# Mutating a nanobody against a Mycobacteroides DUF4333 protein

The target is a DUF4333 domain-containing protein from Mycobacteroides, possibly one domain of a larger chain.

Target sequence: MAEIPKSQLESDLKQAIKAKTGTSMRTVECKGPLKGQIGFKQYCVATAETDGSSAGVEVTATSVKGDGIDYDIEFVPAS

The binder is a 121-residue nanobody, numbered sequentially along its chain, as is the target, rather than by an antibody scheme.

Starting design: QVQLVESGGGLVQAGGSLRLSCAASGFTIEGKMMHWYRQAPGKEREWVAAILVIFDITHYADSVKGRFTISRDNAKNTVYLQMNSLKPEDTAVYYCNVRRLFIRDDGYNYWGQGTQVTVSA

Co-folded model of the target and the binder:
Amino acid sequence: MAEIPKSQLESDLKQAIKAKTGTSMRTVECKGPLKGQIGFKQYCVATAETDGSSAGVEVTATSVKGDGIDYDIEFVPAS
Amino acid sequence: QVQLVESGGGLVQAGGSLRLSCAASGFTIEGKMMHWYRQAPGKEREWVAAILVIFDITHYADSVKGRFTISRDNAKNTVYLQMNSLKPEDTAVYYCNVRRLFIRDDGYNYWGQGTQVTVSA
């Protein structure tokens, strides 16, 4: 089944956050891959390059087309 | 059910200050990137400032850097635009905006009704 592996998801999220918000993340660390199942949720932690502060990132798969997975993100308190 | 309501606009002399508010309902601003835009008569809407709320990271258009400050109050679910050293060129309708963060290009946009700022010479 289609999925975005953990390390690829982490890299993709850094790029997407920069592209959508103009904000550089020092790191993005995900708990696992994003499975190609609509509504699947993955949880990651993003650390801002500016001051090292962290926030959670909730990733939700929204569509699956062949091997491609589209997703939505939302920032959440880290804990 | 998402709503954005701007307030705080008005008439002010050049060199003066105003503080705009954008009260949000139907969502929590903390997880979002919130924006201010403005549109002067006969011109295209232009981006002014943004805040990535959860990190308190701000971005500004070059034309307003050093004069405008975007901020938030999570408890009131509200963002602000403090506008100092106002110039006649700042005259516009100011709009609050939020988008969902998507990888897809079909992102959802929500806009407030706008608040008029008029800066007299």

The site spans a target helix carrying A16, K20 and T21, the following loop with T23 and M25, and neighboring strands. One strand, D70 to V76, interleaves acidic and hydrophobic side chains. All structures here are modeled, and every binding outcome is a prediction drawn from them.

Each variant is built on the running best and compared with it.

## F55T

With F55T, predicted binding goes down sharply. The binder's F55, in CDR2, lies against target M25, A46, A48, S54, A55 and F75, a largely nonpolar patch. With threonine, no reliable complex emerges. A small, polar side chain probably cannot cover the surface that the ring does. The starting design remains the running best.

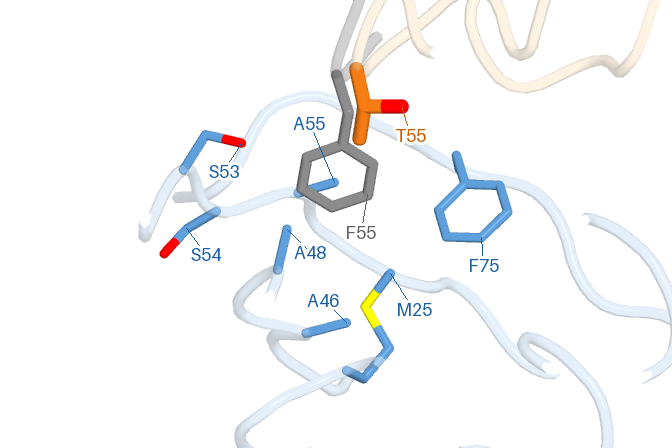
F55T beside target M25, A46, A48, A55 and F75, with the old side chain gray, the new one orange and target residues blue. In every panel, a dashed line is a polar contact in that particular model; the discussion ignores those that don't recur across predictions.

## F55I + H59Y

F55I + H59Y greatly reduces predicted engagement. The binder's H59, also in CDR2, hydrogen-bonds to target T23 and the backbone of T21 while resting on G22. Tyrosine may be too long there, and isoleucine keeps the hydrophobicity of position 55 without its flat ring. The variant's placement is too uncertain to examine either idea, and it is dropped.

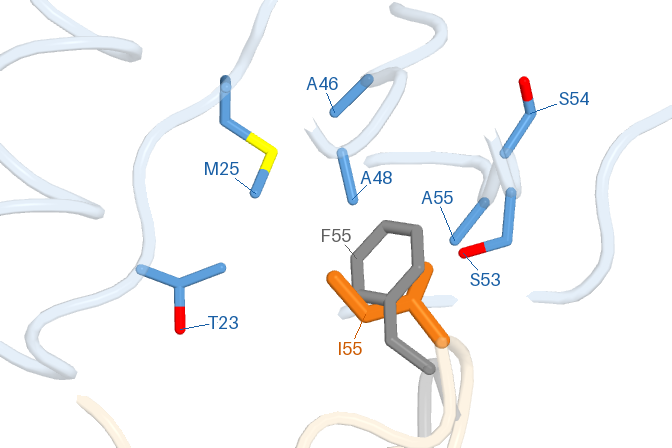
F55I with target T23, M25, A46, A48 and A55.

## E30R

Modeled binding after E30R is about the same. The binder's E30, in CDR1, only grazes target P77, whereas arginine rests against it. Reversing the charge makes little difference, which suggests a peripheral position. The mutation is not kept.

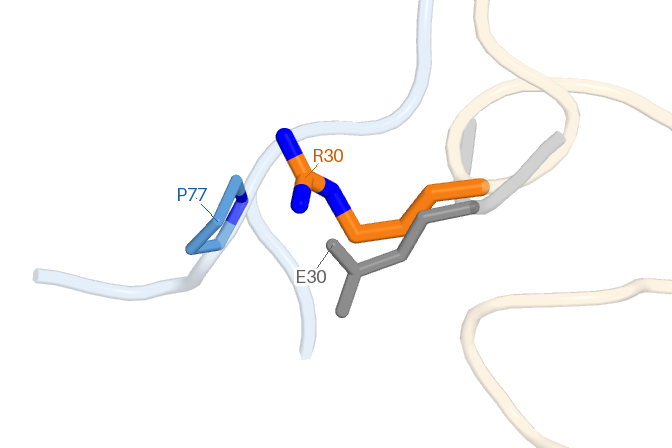
E30R next to target P77.

## F55R

For F55R, predicted binding deteriorates severely, and the model finds no convincing arrangement. Arginine is large, but it brings a charge to the nonpolar patch around target M25 and F75. Bulk alone seems unable to replace phenylalanine, which stays.

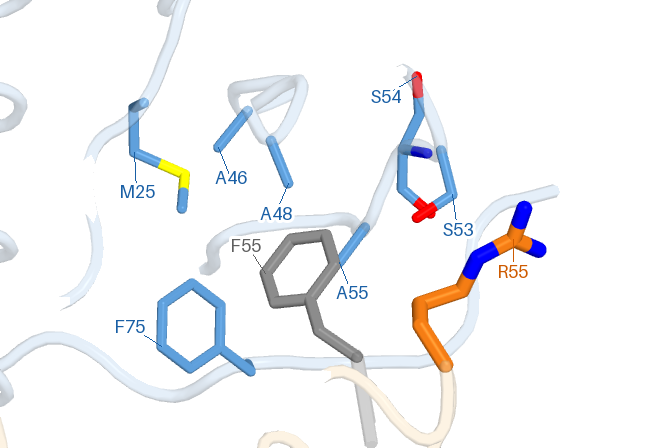
F55R with target M25, A46, A48, A55 and F75.

## E30F + K32Q + I54D

With E30F + K32Q + I54D, expected binding falls steeply. The binder's K32 forms a salt bridge with target E74, and its I54 sits against target A55, F75, V76 and P77. The mutations remove that positive charge, put an acid on a hydrophobic surface and add a ring at the edge. No dependable pose results, the blame cannot be divided, and all are discarded.

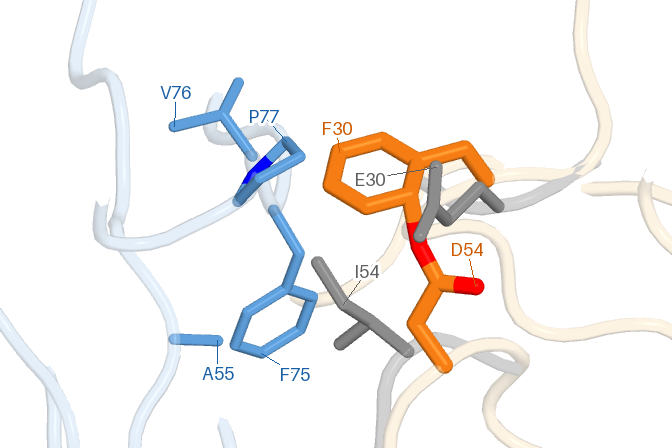
I54D and E30F, overlaid on the earlier design's pose, near target A55, F75, V76 and P77.

## F55I + H59N + F102N

F55I + H59N + F102N leaves predicted engagement much reduced. The binder's I55 touches only target S53, abandoning the patch that phenylalanine covers. Its N59 keeps the hydrogen bond to the target's T21 backbone but loses G22 and T23. In CDR3, N102 retains a backbone bond to target K20 but no longer lies against D72.

Binder D105 gains a salt bridge with target K20, yet the variant is set aside. The vacated patch is a plausible cause, consistent with the other replacements of F55, though it is not isolated here.

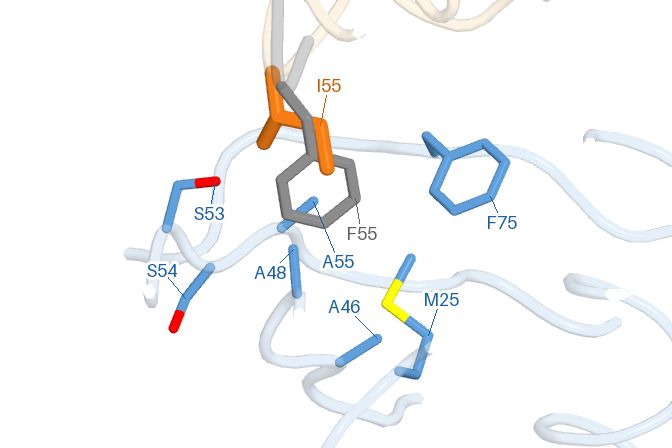
F55I with target M25, A46, A48, S53, A55 and F75.

## M33H + I57N + R104S

Predicted binding after M33H + I57N + R104S is weaker. The binder's H33 touches target T21 as methionine does, and its N57 adds a hydrogen bond to the existing contact with target T23. Serine at binder position 104, however, has no lasting contact, where arginine packs and forms a salt bridge with target D70. That loss may outweigh the new bond. None of these mutations is retained.

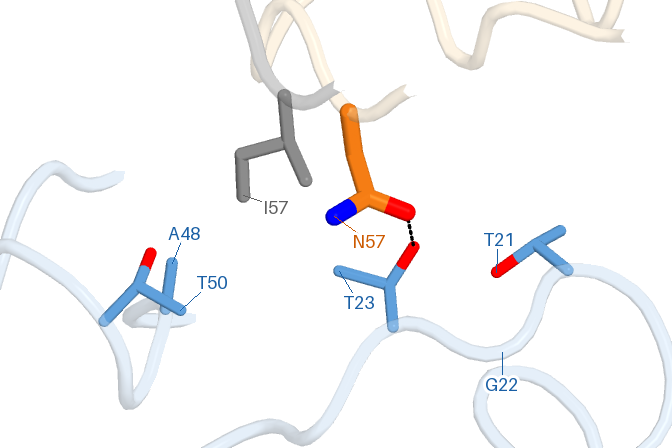
I57N near target T21, G22, T23, A48 and T50.

## Y108E

For Y108E, predicted binding is essentially unchanged. Neither side chain at this binder CDR3 position makes steady contact with the target, so the starting design stays in place.

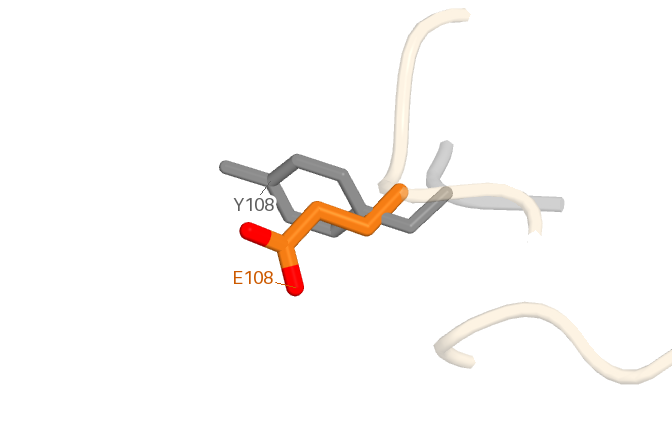
Y108E, with no target residue close enough to draw.

## F102S

With F102S, predicted binding goes up. The binder's F102 presses a nonpolar ring against acidic target D72. Serine hydrogen-bonds to D72 instead and preserves the backbone bond to target K20. A small hydroxyl group probably suits this charged neighbor better. Binder K32 and I103 also gain packing against target E74 and D70, respectively. This variant becomes the running best.

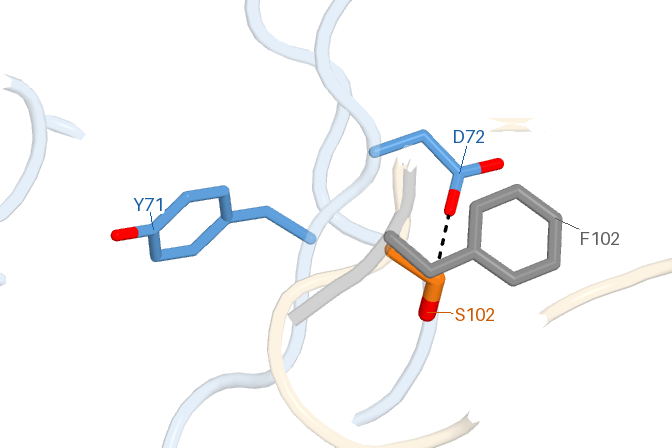
F102S beside target Y71 and D72.

## G31R + I103A

G31R + I103A improves predicted engagement. The binder's G31, in CDR1, offers only a backbone hydrogen bond to target F75. Arginine keeps it and adds salt bridges to target E58 and E74, a natural match for this acidic area.

The binder's A103 retains isoleucine's packing and backbone pairing with target Y71, and trades packing on D70 for a hydrogen bond through its own backbone. Binder R104 gains a similar bond to D70. In exchange, binder K32, L52 and L101 lose some packing, and binder D105 approaches the like-charged target D70. Neither mutation is tested alone, so the gain belongs to the pair, and both are carried forward.

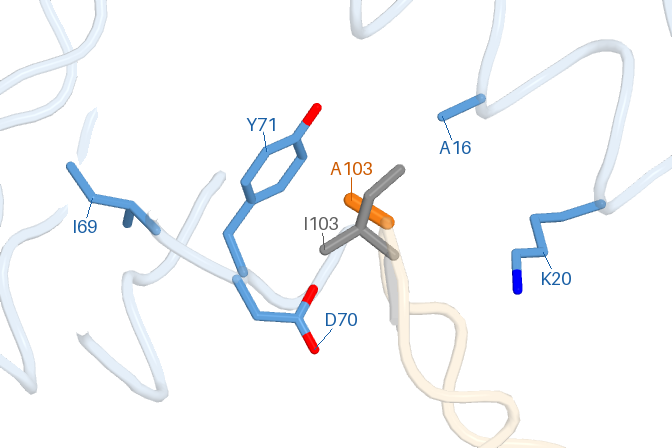
I103A with target A16, K20, I69, D70 and Y71.

## K32N + L52N + H59S

Expected binding after K32N + L52N + H59S is far weaker, with no trustworthy pose. These mutations remove the binder lysine paired with target E74, the CDR2 leucine lying on target T23 and F75, and the histidine bonded to target T21 and T23. Short polar replacements probably cannot supply the same charge, packing and reach. The running best is unchanged.

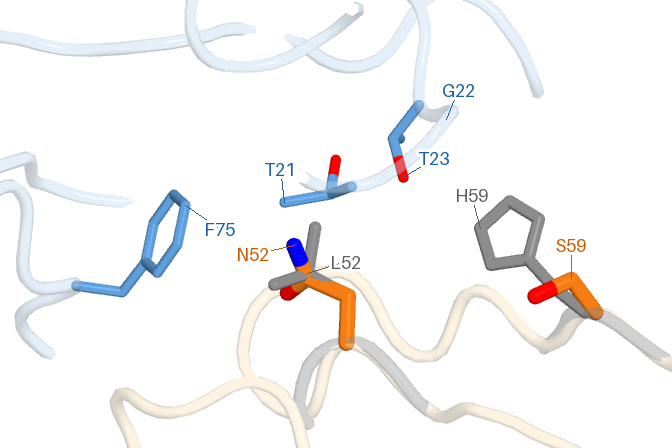
H59S and L52N, overlaid on the earlier design's pose, near target T21, G22, T23 and F75.

## L101Y

For L101Y, predicted binding deteriorates greatly. The binder's L101, in CDR3, touches target T21 and pairs its backbone with target I73. Tyrosine preserves both, adds packing on target I17, K20 and I73, and hydrogen-bonds to the backbone of A16 and I17.

The contacts explain this result poorly, although binder A103 does lose its backbone bond to target D70. Perhaps the larger ring strains the fit between helix and strand. A richer set of contacts need not mean a better design, and leucine stays.

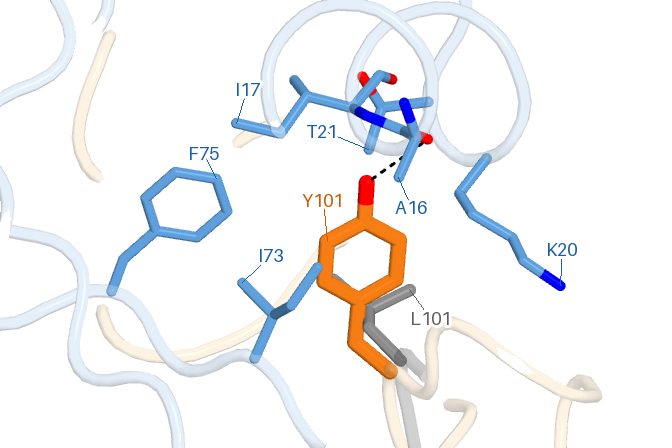
L101Y among target A16, I17, K20, T21, I73 and F75.

## R31L + L52E

With R31L + L52E, predicted binding drops heavily, and no credible complex forms. Leucine at binder position 31 cannot make salt bridges with target E58 and E74, while glutamate at binder position 52 puts a charge where leucine meets target T23 and F75. Either mismatch could matter, and both mutations are dropped.

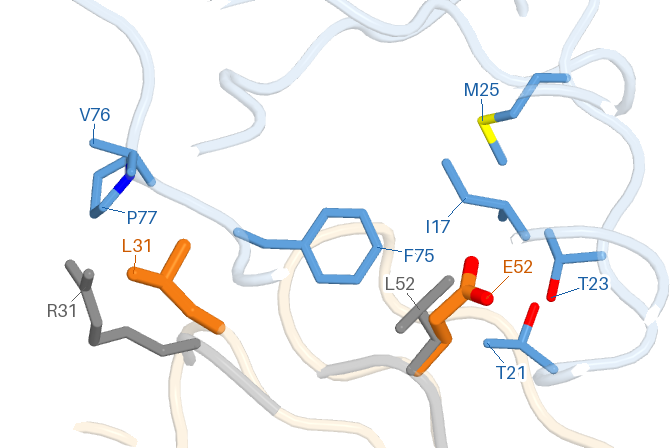
R31L and L52E, overlaid on the earlier design's pose, near target T21, T23, M25 and F75.

## L101R + A103I

L101R + A103I strongly reduces predicted engagement and leaves the binder's placement uncertain. Isoleucine at binder position 103, by target Y71, is compatible with earlier designs, so suspicion falls on the arginine. Like tyrosine, it may be too large for the space by target T21 and I73, and it adds a charge. The pair is not kept.

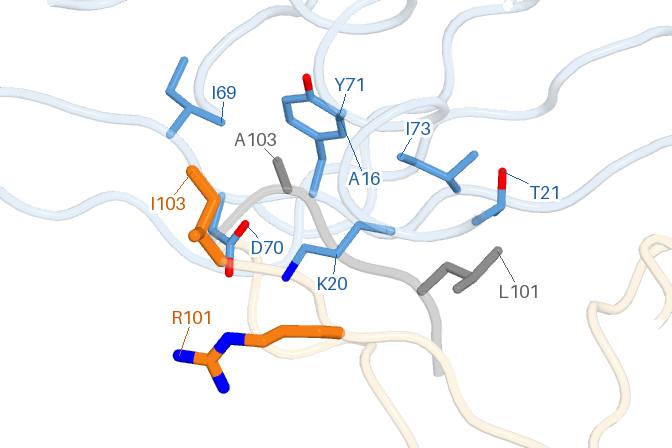
L101R and A103I, overlaid on the earlier design's pose, near target K20, T21, D70, Y71 and I73.

## E30R + R104Y + Y108E

Predicted binding after E30R + R104Y + Y108E is stronger. The binder's R30 only brushes target F75 and P77, and its E108 remains out of contact. Its Y104 packs against target D70 and bonds to it through the backbone, just as arginine does in the running best, where the original salt bridge is already absent. Binder S102 recovers its hydrogen bond to target D72, which had lapsed.

E30R and Y108E each change little in the starting design, which points toward R104Y. However, the background differs and the contacts explain little of the gain. All three mutations enter the running best.

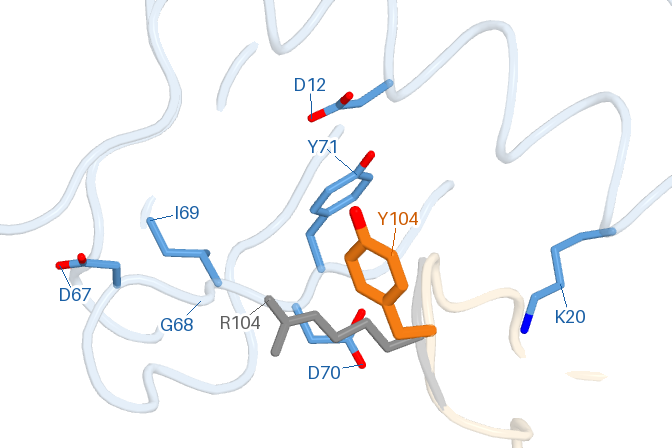
R104Y near target D12, K20, I69, D70 and Y71.

## I54V + I57T + D105V

For I54V + I57T + D105V, predicted binding deteriorates. The binder's shorter V54 holds target A55 and F75 but loses V76 and P77. Its T57 adds a hydrogen bond to target T23, and its V105 removes the like-charge encounter with target D70 while keeping its backbone bonds. Elsewhere, binder D106 gains a salt bridge with target K20, but binder R31 loses its bridge to target E58. The losses may outweigh the gains, and the variant is set aside.

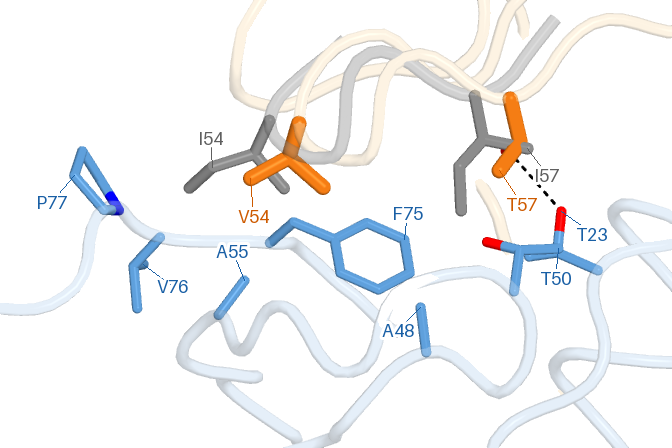
I54V and I57T with target T23, A55, F75, V76 and P77.

## The resulting design

The best design overall carries E30R + G31R + F102S + I103A + R104Y + Y108E. It is predicted to bind far better than the starting design, and its interface is modeled with confidence.

Final design: QVQLVESGGGLVQAGGSLRLSCAASGFTIRRKMMHWYRQAPGKEREWVAAILVIFDITHYADSVKGRFTISRDNAKNTVYLQMNSLKPEDTAVYYCNVRRLSAYDDGENYWGQGTQVTVSA

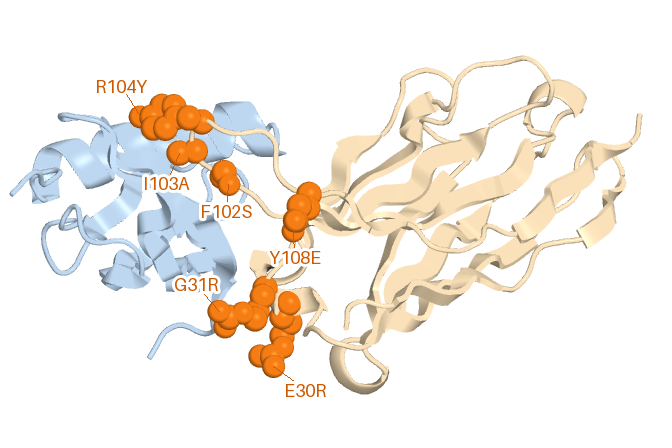
The whole final complex, with the target pale blue, the binder pale orange and side chains that differ from the start as orange spheres.

## What this target wants from a binder

The predictions favor a hydrophobic CDR2 over the patch around target M25, A46, A48, A55 and F75. Binder F55 has the clearest support, since every variant replacing it fares much worse. Binder L52, I54 and H59 also appear worth keeping, the histidine for its bonds to target T21 and T23, though that evidence comes from combined mutations.

Along the acidic strands, the favored design places positive side chains: binder R31 by target E58 and E74, K32 by E74, and R100 by D72. Its CDR3 pairs backbone to backbone with target Y71 and I73, with a medium-sized leucine at binder position 101 and a small hydrogen-bonding serine at 102. Alanine at 103 and tyrosine at 104 are favored as parts of combinations, while binder positions 30 and 108 appear tolerant.

The predictions argue against polar or charged replacements on the hydrophobic patch, larger side chains at binder position 101, and giving up established packing for an extra hydrogen bond.